The surface that the binder covered on the target, a DUF6877 domain-containing protein from Clostridioides, was mostly helical, with nearby loops at its edges. It mixed charged, polar and hydrophobic side chains. The binder was an antibody Fv, whose residues are marked heavy or light here; all other residues are the target's. Numbering runs sequentially along each chain, not by an antibody scheme. All structures and outcomes came from computation, and none from experiment.

Target sequence: MKNTGNKVEINNIRELNDALNKYDIPFGILSDVDRRICDWMATGGNEDDAYIKQQYRYVENFINRFCD

Starting design: VH: QVQLQQSGPELVKPGASVKISCKASGYDFIYYDLNWVKQRPGQGLEWIGRIAPLNGRTNYSEKFKGKATLTADKSSSTAYMHLSSLTSVDSAVYFCARGEGLIWRSLLLEYWGQGTSVTVSS VL: DILLTQSPAILSVSPGERVSLSCRASQSISDNLHWYQQRTNGSPRPLIKYASTLLSGIPSRFSGSGSGTDFTLNINSVESEDIADYFCQQSNSLPPTFGAGTKLELK

Predicted structure:
């Protein structure tokens, strides 16, 4: 997880996991993101796929809009 | 302090089943995956599977599908592993271990339980 | 499954010696390689994460290097408390897999 001033930037699974542990993320979002990524990876996907990057943006946008 | 406290040793007969517990404390139970690892002398360490207490999702090593079943009880912060149809090759020390967080592909096993010895003998 | 081959299987050393333990992966795992110490009758303890990052509380005499398929754990001056088994583990792919270990013992 990278912190550039008050903006969180997520570019890989390691950084995503750090952000999910650091910020107060609603249970529904945590559960959905975990499920989406695990299901995608189980089909042979990887962390650079567009669908996975979309999960990074989703979490970034939530944190940057609603978390201090 | 993060602690993973496992249930005590088991001595069982072939064909029996056993349920091993792993009680977590010192952290928020639902935000970290729990993993189970088997250790036999001369066979090294084998990953059995993981459970995400957040949503109950599991992933198993192909070798342990049908042998191990993982569950978690959020209210007691306790994970369980059920081993069925035990034979001598199931005699081992079994560890629970906490991963780095929620996503299973980032499997650094940071904290380990003390291990539970299972001995299968007639 | 990704095979991790550790060498040597047993390493006998005197206190104060520098040692290097090898772990080789059957395919590239980038830096997704972790090192654990396990003392007799103990649980594994992580030492190094992601090939080269020393975990908190681990003595600075431990270090790790490598990327891709070839990884090394170094102990720059072995102490008696370092007598243990050392395992590498990859987290690049499911299932995560472990090397067979290197047993470090005193001469």
């Amino acid at each position: 997880m990278k912190n550039t001033g008050n903006k969180v930037e997520i570019n890989n699974i390691r950084e995503l996991n750090d952000a999910l542990n650091k910020y107060d993320i609603p249970f529904g979002i945590l559960s959905d993101v975990d499920r989406r990524i695990c299901d995608w990876m189980a089909t042979g996907g990887n962390e650079d796929d567009a669908y996975i990057k979309q999960q990074y943006r989703y979490v970034e946008n939530f944190i940057n809009r609603f978390c201090d | 302090q993060v602690q993973l406290q496992q249930s005590g040793p088991e001595l069982v007969k072939p064909g029996a089943s056993v349920k091993i517990s792993c009680k977590a404390s010192g952290y928020d139970f639902i935000y970290y995956d729990l993993n189970w690892v088997k250790q036999r002398p001369g066979q090294g360490l084998e990953w059995i599977g993981r459970i995400a207490p957040l949503n109950g999702r599991t992933n198993y090593s192909e070798k342990f599908k049908g042998k191990a079943t993982l569950t978690a009880d959020k209210s007691s912060s306790t994970a369980y592993m059920h081993l069925s149809s035990l034979t001598s090759v199931d005699s081992a020390v079994y560890f629970c271990a906490r991963g780095e967080g929620l996503i299973w592909r980032s499997l650094l096993l940071e904290y380990w339980g003390q291990g539970t010895s299972v001995t299968v003998s007639s | 499954d990704i095979l991790l081959t550790q060498s040597p299987a047993i390493l006998s050393v005197s206190p104060g010696e520098r040692v290097s333990l090898s772990c080789r992966a059957s395919q590239s795992i980038s830096d997704n390689l972790h090192w654990y110490q396990q003392r007799t009758n103990g649980s594994p303890r992580p030492l190094i994460k992601y090939a080269s990052t020393l975990l908190s509380g681990i003595p600075s005499r431990f270090s790790g290097s490598g990327s891709g398929t070839d990884f090394t754990l170094n102990i720059n001056s072995v102490e008696s408390e370092d007598i243990a088994d050392y395992f590498c583990q990859q987290s690049n792919s499911l299932p995560p897999t472990f090397g067979a270990g290197t047993k470090l013992e005193l001469k």

The first candidate combined heavy Y31K in CDR-H1 with light N32D in CDR-L1. The starting design had no reliable docked model, so the old residues had no known partners. The candidate was a better predicted binder and became the current lead. Heavy Lys31 hydrogen-bonded to the backbone of Leu20 and Tyr23, and light Asp32 formed a salt bridge with Arg14. Either polar anchor could have helped settle the antibody.

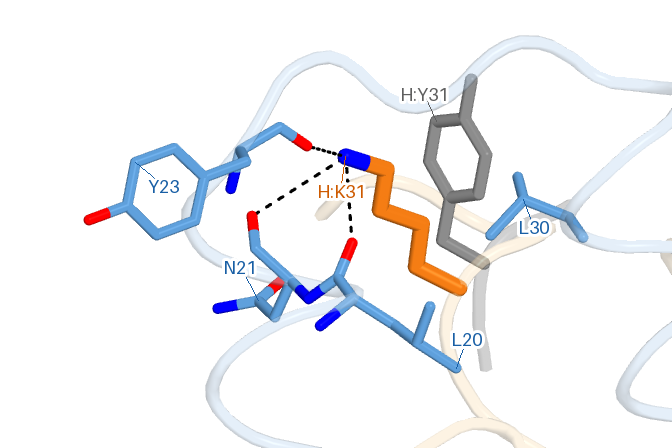
Heavy Y31K is shown near Leu20, Asn21, Tyr23 and Leu30, with the old side chain gray, the new one orange and target residues blue. In every panel, a dashed line is a polar contact in that particular model; only those that persist from model to model count as bonds in the text.

Heavy R105F, in CDR-H3, replaced an arginine that only grazed Ile13 and Met41. Predicted binding was about the same, and the lead stood. The phenylalanine rested on Met41, a compatible hydrophobic partner that apparently added little.

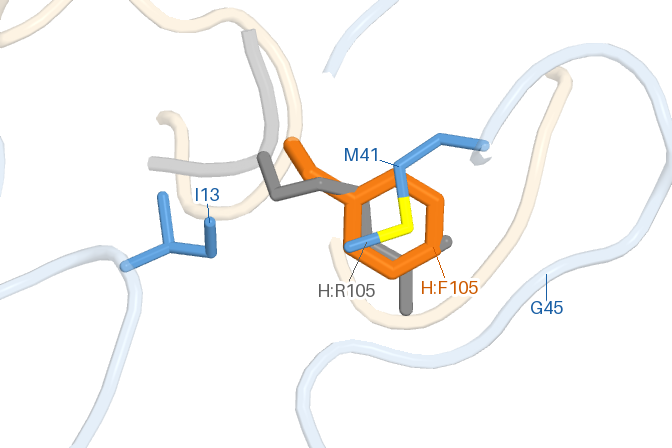
Heavy R105F is shown with Ile13, Met41 and Gly45.

Heavy R105Y put tyrosine in place of the same loosely engaged arginine. This was neither a better nor a poorer predicted binder to any clear degree, and it was not kept. The ring again lay against Met41, while heavy Ile103 lost contact with Leu16, so gain and loss may have cancelled.

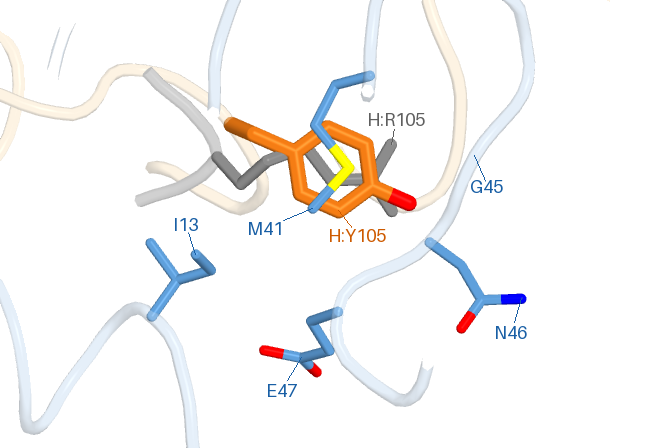
Heavy R105Y is shown with Ile13, Met41 and Glu47.

The next candidate paired heavy R50F with heavy W104L. The arginine, in CDR-H2, had brushed Asp34 and Cys38, and the tryptophan, in CDR-H3, had packed against Cys38. A poorer predicted binder resulted, with no dependable binding position. Losing the broad indole ring or a positive charge near Asp34 could each have been responsible.

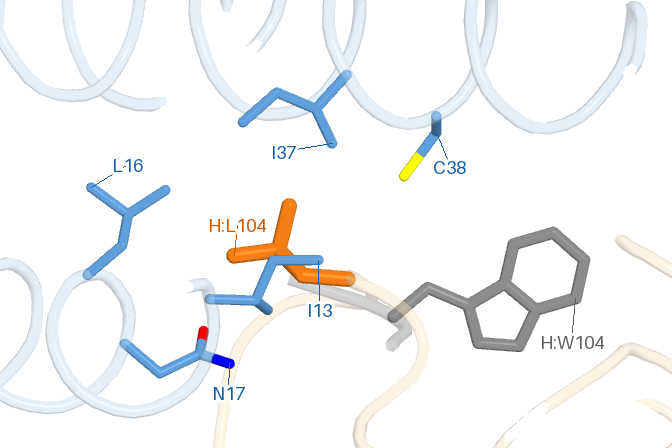
Heavy W104L is shown with Ile13, Leu16, Asn17, Ile37 and Cys38.

Heavy L54F, in CDR-H2, came with light D32S. The leucine had sat against Phe27, Leu30 and Ser31, and the aspartate had paired with Arg14. This too was a poorer predicted binder, and it could not be docked with confidence. Serine could not supply a salt bridge, and phenylalanine may have crowded the patch, but the two effects were not separated.

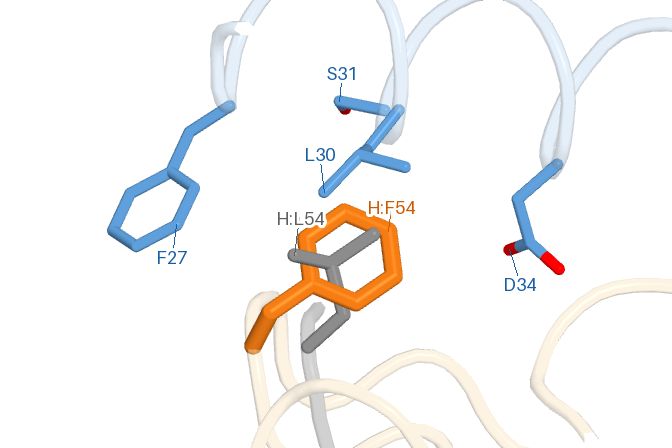
Heavy L54F is shown with Phe27, Leu30, Ser31 and Asp34.

Heavy Y32W and light Y50I changed two tyrosines. The first, in CDR-H1, had packed on and hydrogen-bonded to Asn21; the second, in CDR-L2, had lain against Arg14. The pair made a poorer predicted binder whose placement was uncertain. Tryptophan may have fitted badly at Asn21, or isoleucine may have been a weak substitute for an aromatic face beside arginine.

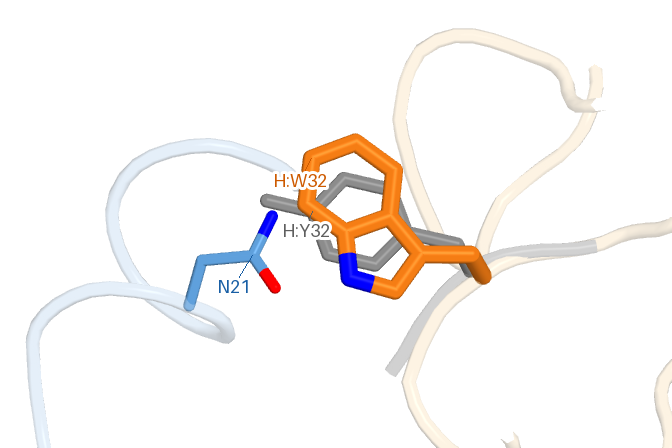
Heavy Y32W is shown beside Asn21.

Heavy L54R alone replaced the leucine that touched Phe27, Leu30 and Ser31. The candidate was a poorer predicted binder, again without a trustworthy model of the complex. A long, charged side chain probably suited this largely hydrophobic patch less well than compact leucine.

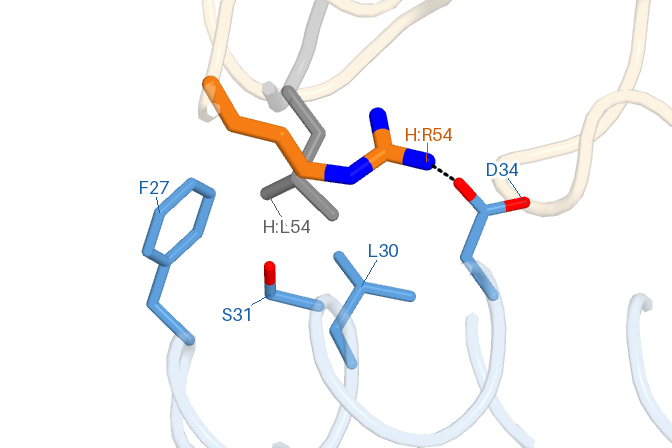
Heavy L54R is shown with Phe27, Leu30, Ser31 and Asp34.

Heavy Y32R exchanged the tyrosine that packed on and hydrogen-bonded to Asn21. It gave a far better predicted binder, which became the current lead. Arginine made the same kinds of contact, so the local picture did not explain the gain. Elsewhere, heavy Glu100 gained a backbone hydrogen bond to Asn21, and heavy Trp104 a hydrogen bond to Glu47. Heavy Lys31 traded its backbone bonds for packing on Leu30, and heavy Leu54 left Ser31. The antibody may have settled into a more favorable seat overall.

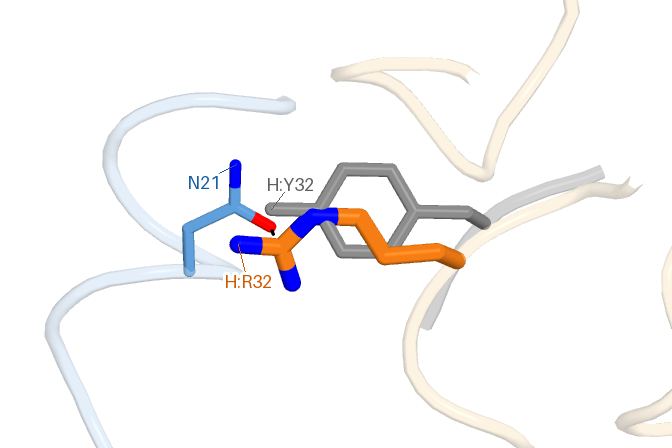
Heavy Y32R is shown beside Asn21.

Heavy L102V and heavy S106G both fell in CDR-H3. The leucine's backbone had hydrogen-bonded to Asn17, whereas the serine had no consistent partner. The outcome was a far poorer predicted binder with no credible docking. Branching near the backbone in valine, or the flexibility of glycine, may have disturbed the loop's shape.

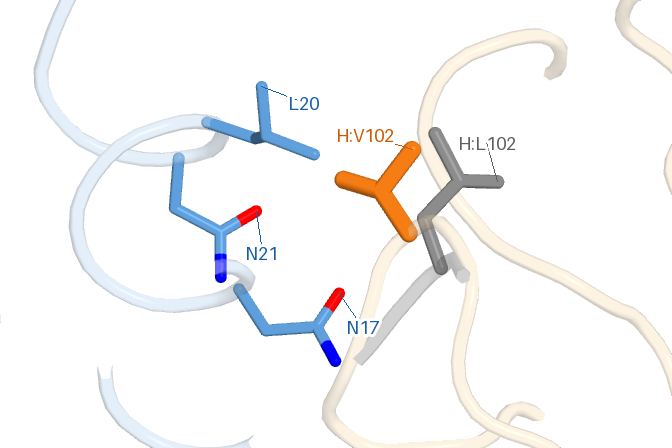
Heavy L102V is shown with Asn17, Leu20 and Asn21.

Another candidate joined heavy R57Y, in CDR-H2, to heavy L102V. The arginine had formed salt bridges with Asp34 and Asp39 and touched Cys38, while the leucine's backbone had bonded to Asn17. Together they made a far poorer predicted binder. Tyrosine kept the Cys38 contact and hydrogen-bonded to Asp39; valine kept the backbone bond and touched Leu20. However, heavy Trp104 lost its packing on Glu47, and heavy Leu107 its packing on Arg14. The lost salt bridges or a shifted CDR-H3 could have accounted for the drop.

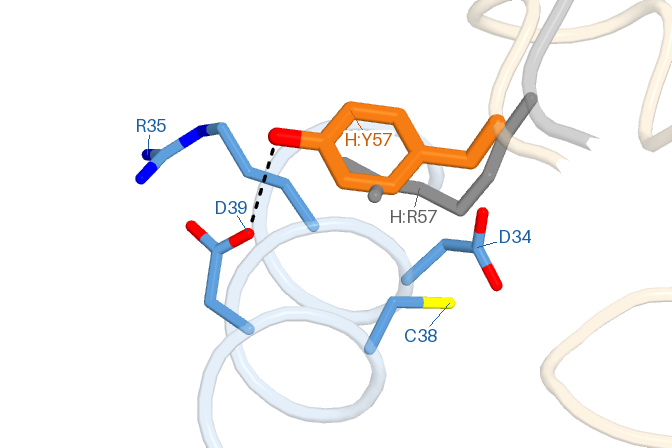
Heavy R57Y is shown with Asp34, Arg35, Cys38 and Asp39.

Heavy E100Q and heavy G101Y altered neighbors in CDR-H3. The glutamate's backbone had bonded to Asn21, and the glycine had barely reached Asn17. This candidate was a far poorer predicted binder. Glutamine preserved the backbone bond, and tyrosine packed on Asn17 and Asp18 and hydrogen-bonded to the latter. These added contacts did not explain the decline, though the loop may have needed glycine's small size or backbone freedom.

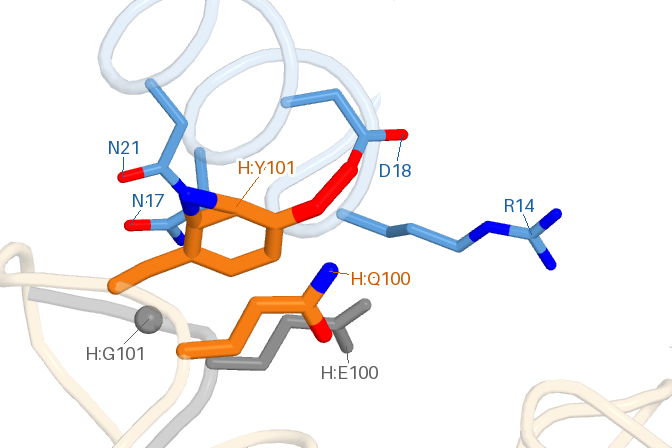
Heavy G101Y and heavy E100Q are shown with Arg14, Asn17, Asp18 and Asn21.

Heavy R105F was then applied to the current lead, in which the arginine packed on Ile13 and formed a salt bridge with Glu47. This time it produced a far poorer predicted binder. Phenylalanine only skimmed Met41, and contacts shifted elsewhere, with the Asp34 salt bridge passing from heavy Arg57 to heavy Arg50. A once neutral mutation had probably become costly because the arginine now had partners to lose.

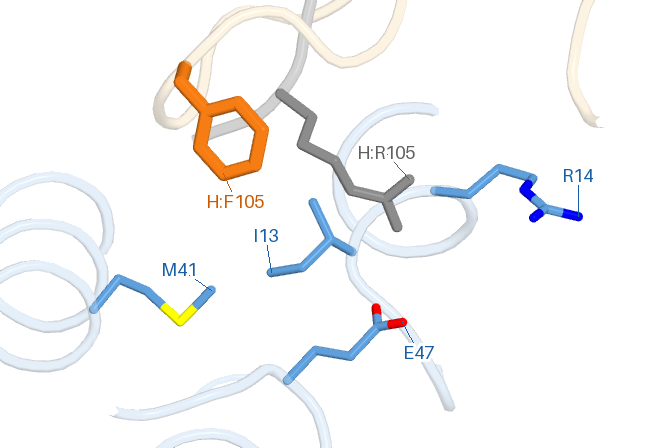
Heavy R105F is shown with Ile13, Arg14, Met41 and Glu47.

Light D31N and light Y50D changed two partners of Arg14, the aspartate in CDR-L1 having formed a salt bridge and the tyrosine having packed against it. The result was a poorer predicted binder. Light Asp50 made a new salt bridge with Arg14, but light Asn31 found no steady contact, and heavy Leu107 left Asn17. Moving the charge apparently did not make up for the lost contacts.

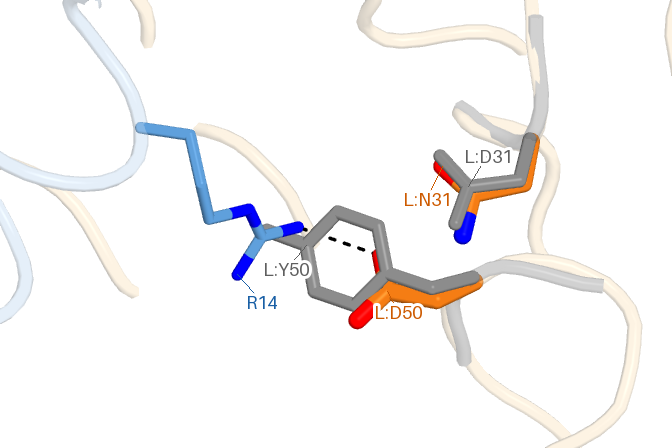
Light Y50D and light D31N are shown around Arg14.

Heavy R32Q replaced the arginine that packed on and hydrogen-bonded to Asn21. A far poorer predicted binder emerged. Glutamine kept the hydrogen bond but not the packing. Heavy Lys31 returned to its earlier backbone bonds, heavy Trp104 lost Glu47, and heavy Leu107 lost Arg14. Since tyrosine had offered both packing and a hydrogen bond and still fared worse than arginine, arginine's charge or reach probably mattered.

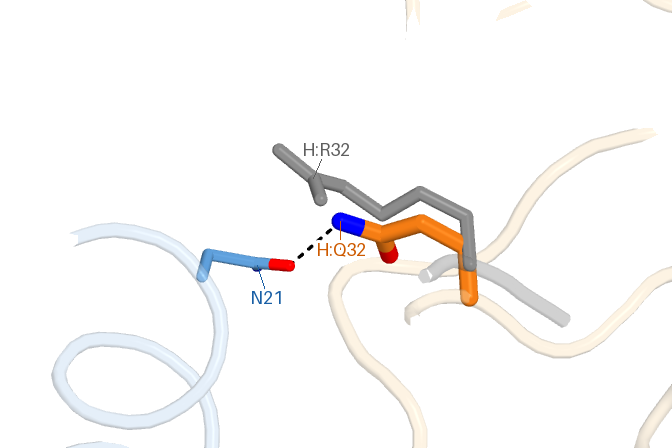
Heavy R32Q is shown beside Asn21.

Heavy N55L and heavy R57Y came together in CDR-H2. The asparagine had hydrogen-bonded to Asp34, and the arginine had bridged to Asp34 and Asp39 while touching Cys38. The candidate was a better predicted binder and became the current lead. Heavy Leu55 packed on Ser31, Asp34 and Arg35. Heavy Tyr57 covered Asp34, Arg35 and Cys38 and hydrogen-bonded to Asp39, while heavy Leu102 gained contact with Leu30. Broad packing along the helix seemed to outweigh the lost polar bonds, though neither mutation was tested alone. This also cast suspicion on heavy L102V in the earlier pairing with heavy R57Y.

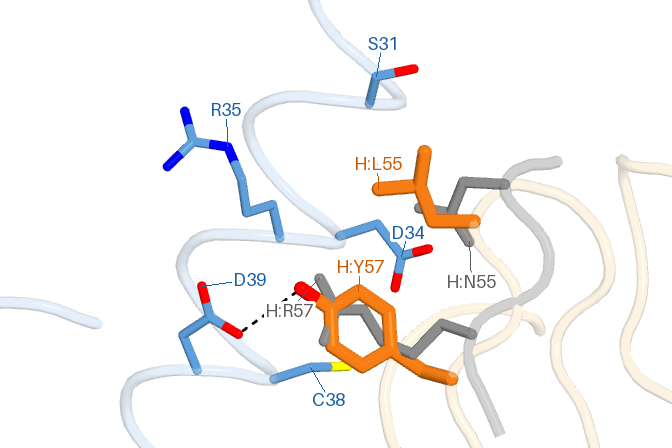
Heavy R57Y and heavy N55L are shown with Ser31, Asp34, Arg35, Cys38 and Asp39.

That candidate was the best overall, a far better predicted binder than the start, with a confidently modelled interface. It carried heavy Y31K, Y32R, N55L and R57Y, and light N32D.

Final design: VH: QVQLQQSGPELVKPGASVKISCKASGYDFIKRDLNWVKQRPGQGLEWIGRIAPLLGYTNYSEKFKGKATLTADKSSSTAYMHLSSLTSVDSAVYFCARGEGLIWRSLLLEYWGQGTSVTVSS VL: DILLTQSPAILSVSPGERVSLSCRASQSISDDLHWYQQRTNGSPRPLIKYASTLLSGIPSRFSGSGSGTDFTLNINSVESEDIADYFCQQSNSLPPTFGAGTKLELK

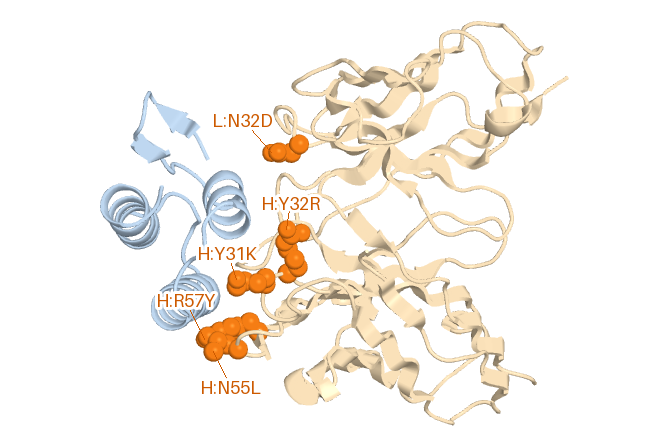
The whole final complex is shown with the target pale blue, the binder pale orange and the side chains that differ from the start as orange spheres.

The predictions favored a binder that surrounded Arg14 with acids at light 31 and 32 and an aromatic ring at light 50. At Asn21 they preferred arginine at heavy 32 over tyrosine or glutamine. The hydrophobic patch of Phe27 and Leu30 was met by heavy Ile30, Lys31 and Leu54, and the helix from Ser31 to Asp39 suited heavy Leu55 and Tyr57 together. In CDR-H3, heavy Leu102 and Ile103 held Asn17 through their backbones, with the isoleucine packing on Leu20, Val33, Asp34 and Ile37. Heavy Trp104 covered Cys38, Met41 and Glu47, and heavy Arg105 paired with Glu47.

The predictions argued against arginine at heavy 54, and against replacing heavy Arg105 with phenylalanine once its salt bridge had formed. With less certainty, because these mutations came in pairs, they also disfavored valine at heavy 102, bulk at heavy 54 or 101, a smaller side chain at heavy 104, and removal of the side chains gripping Arg14.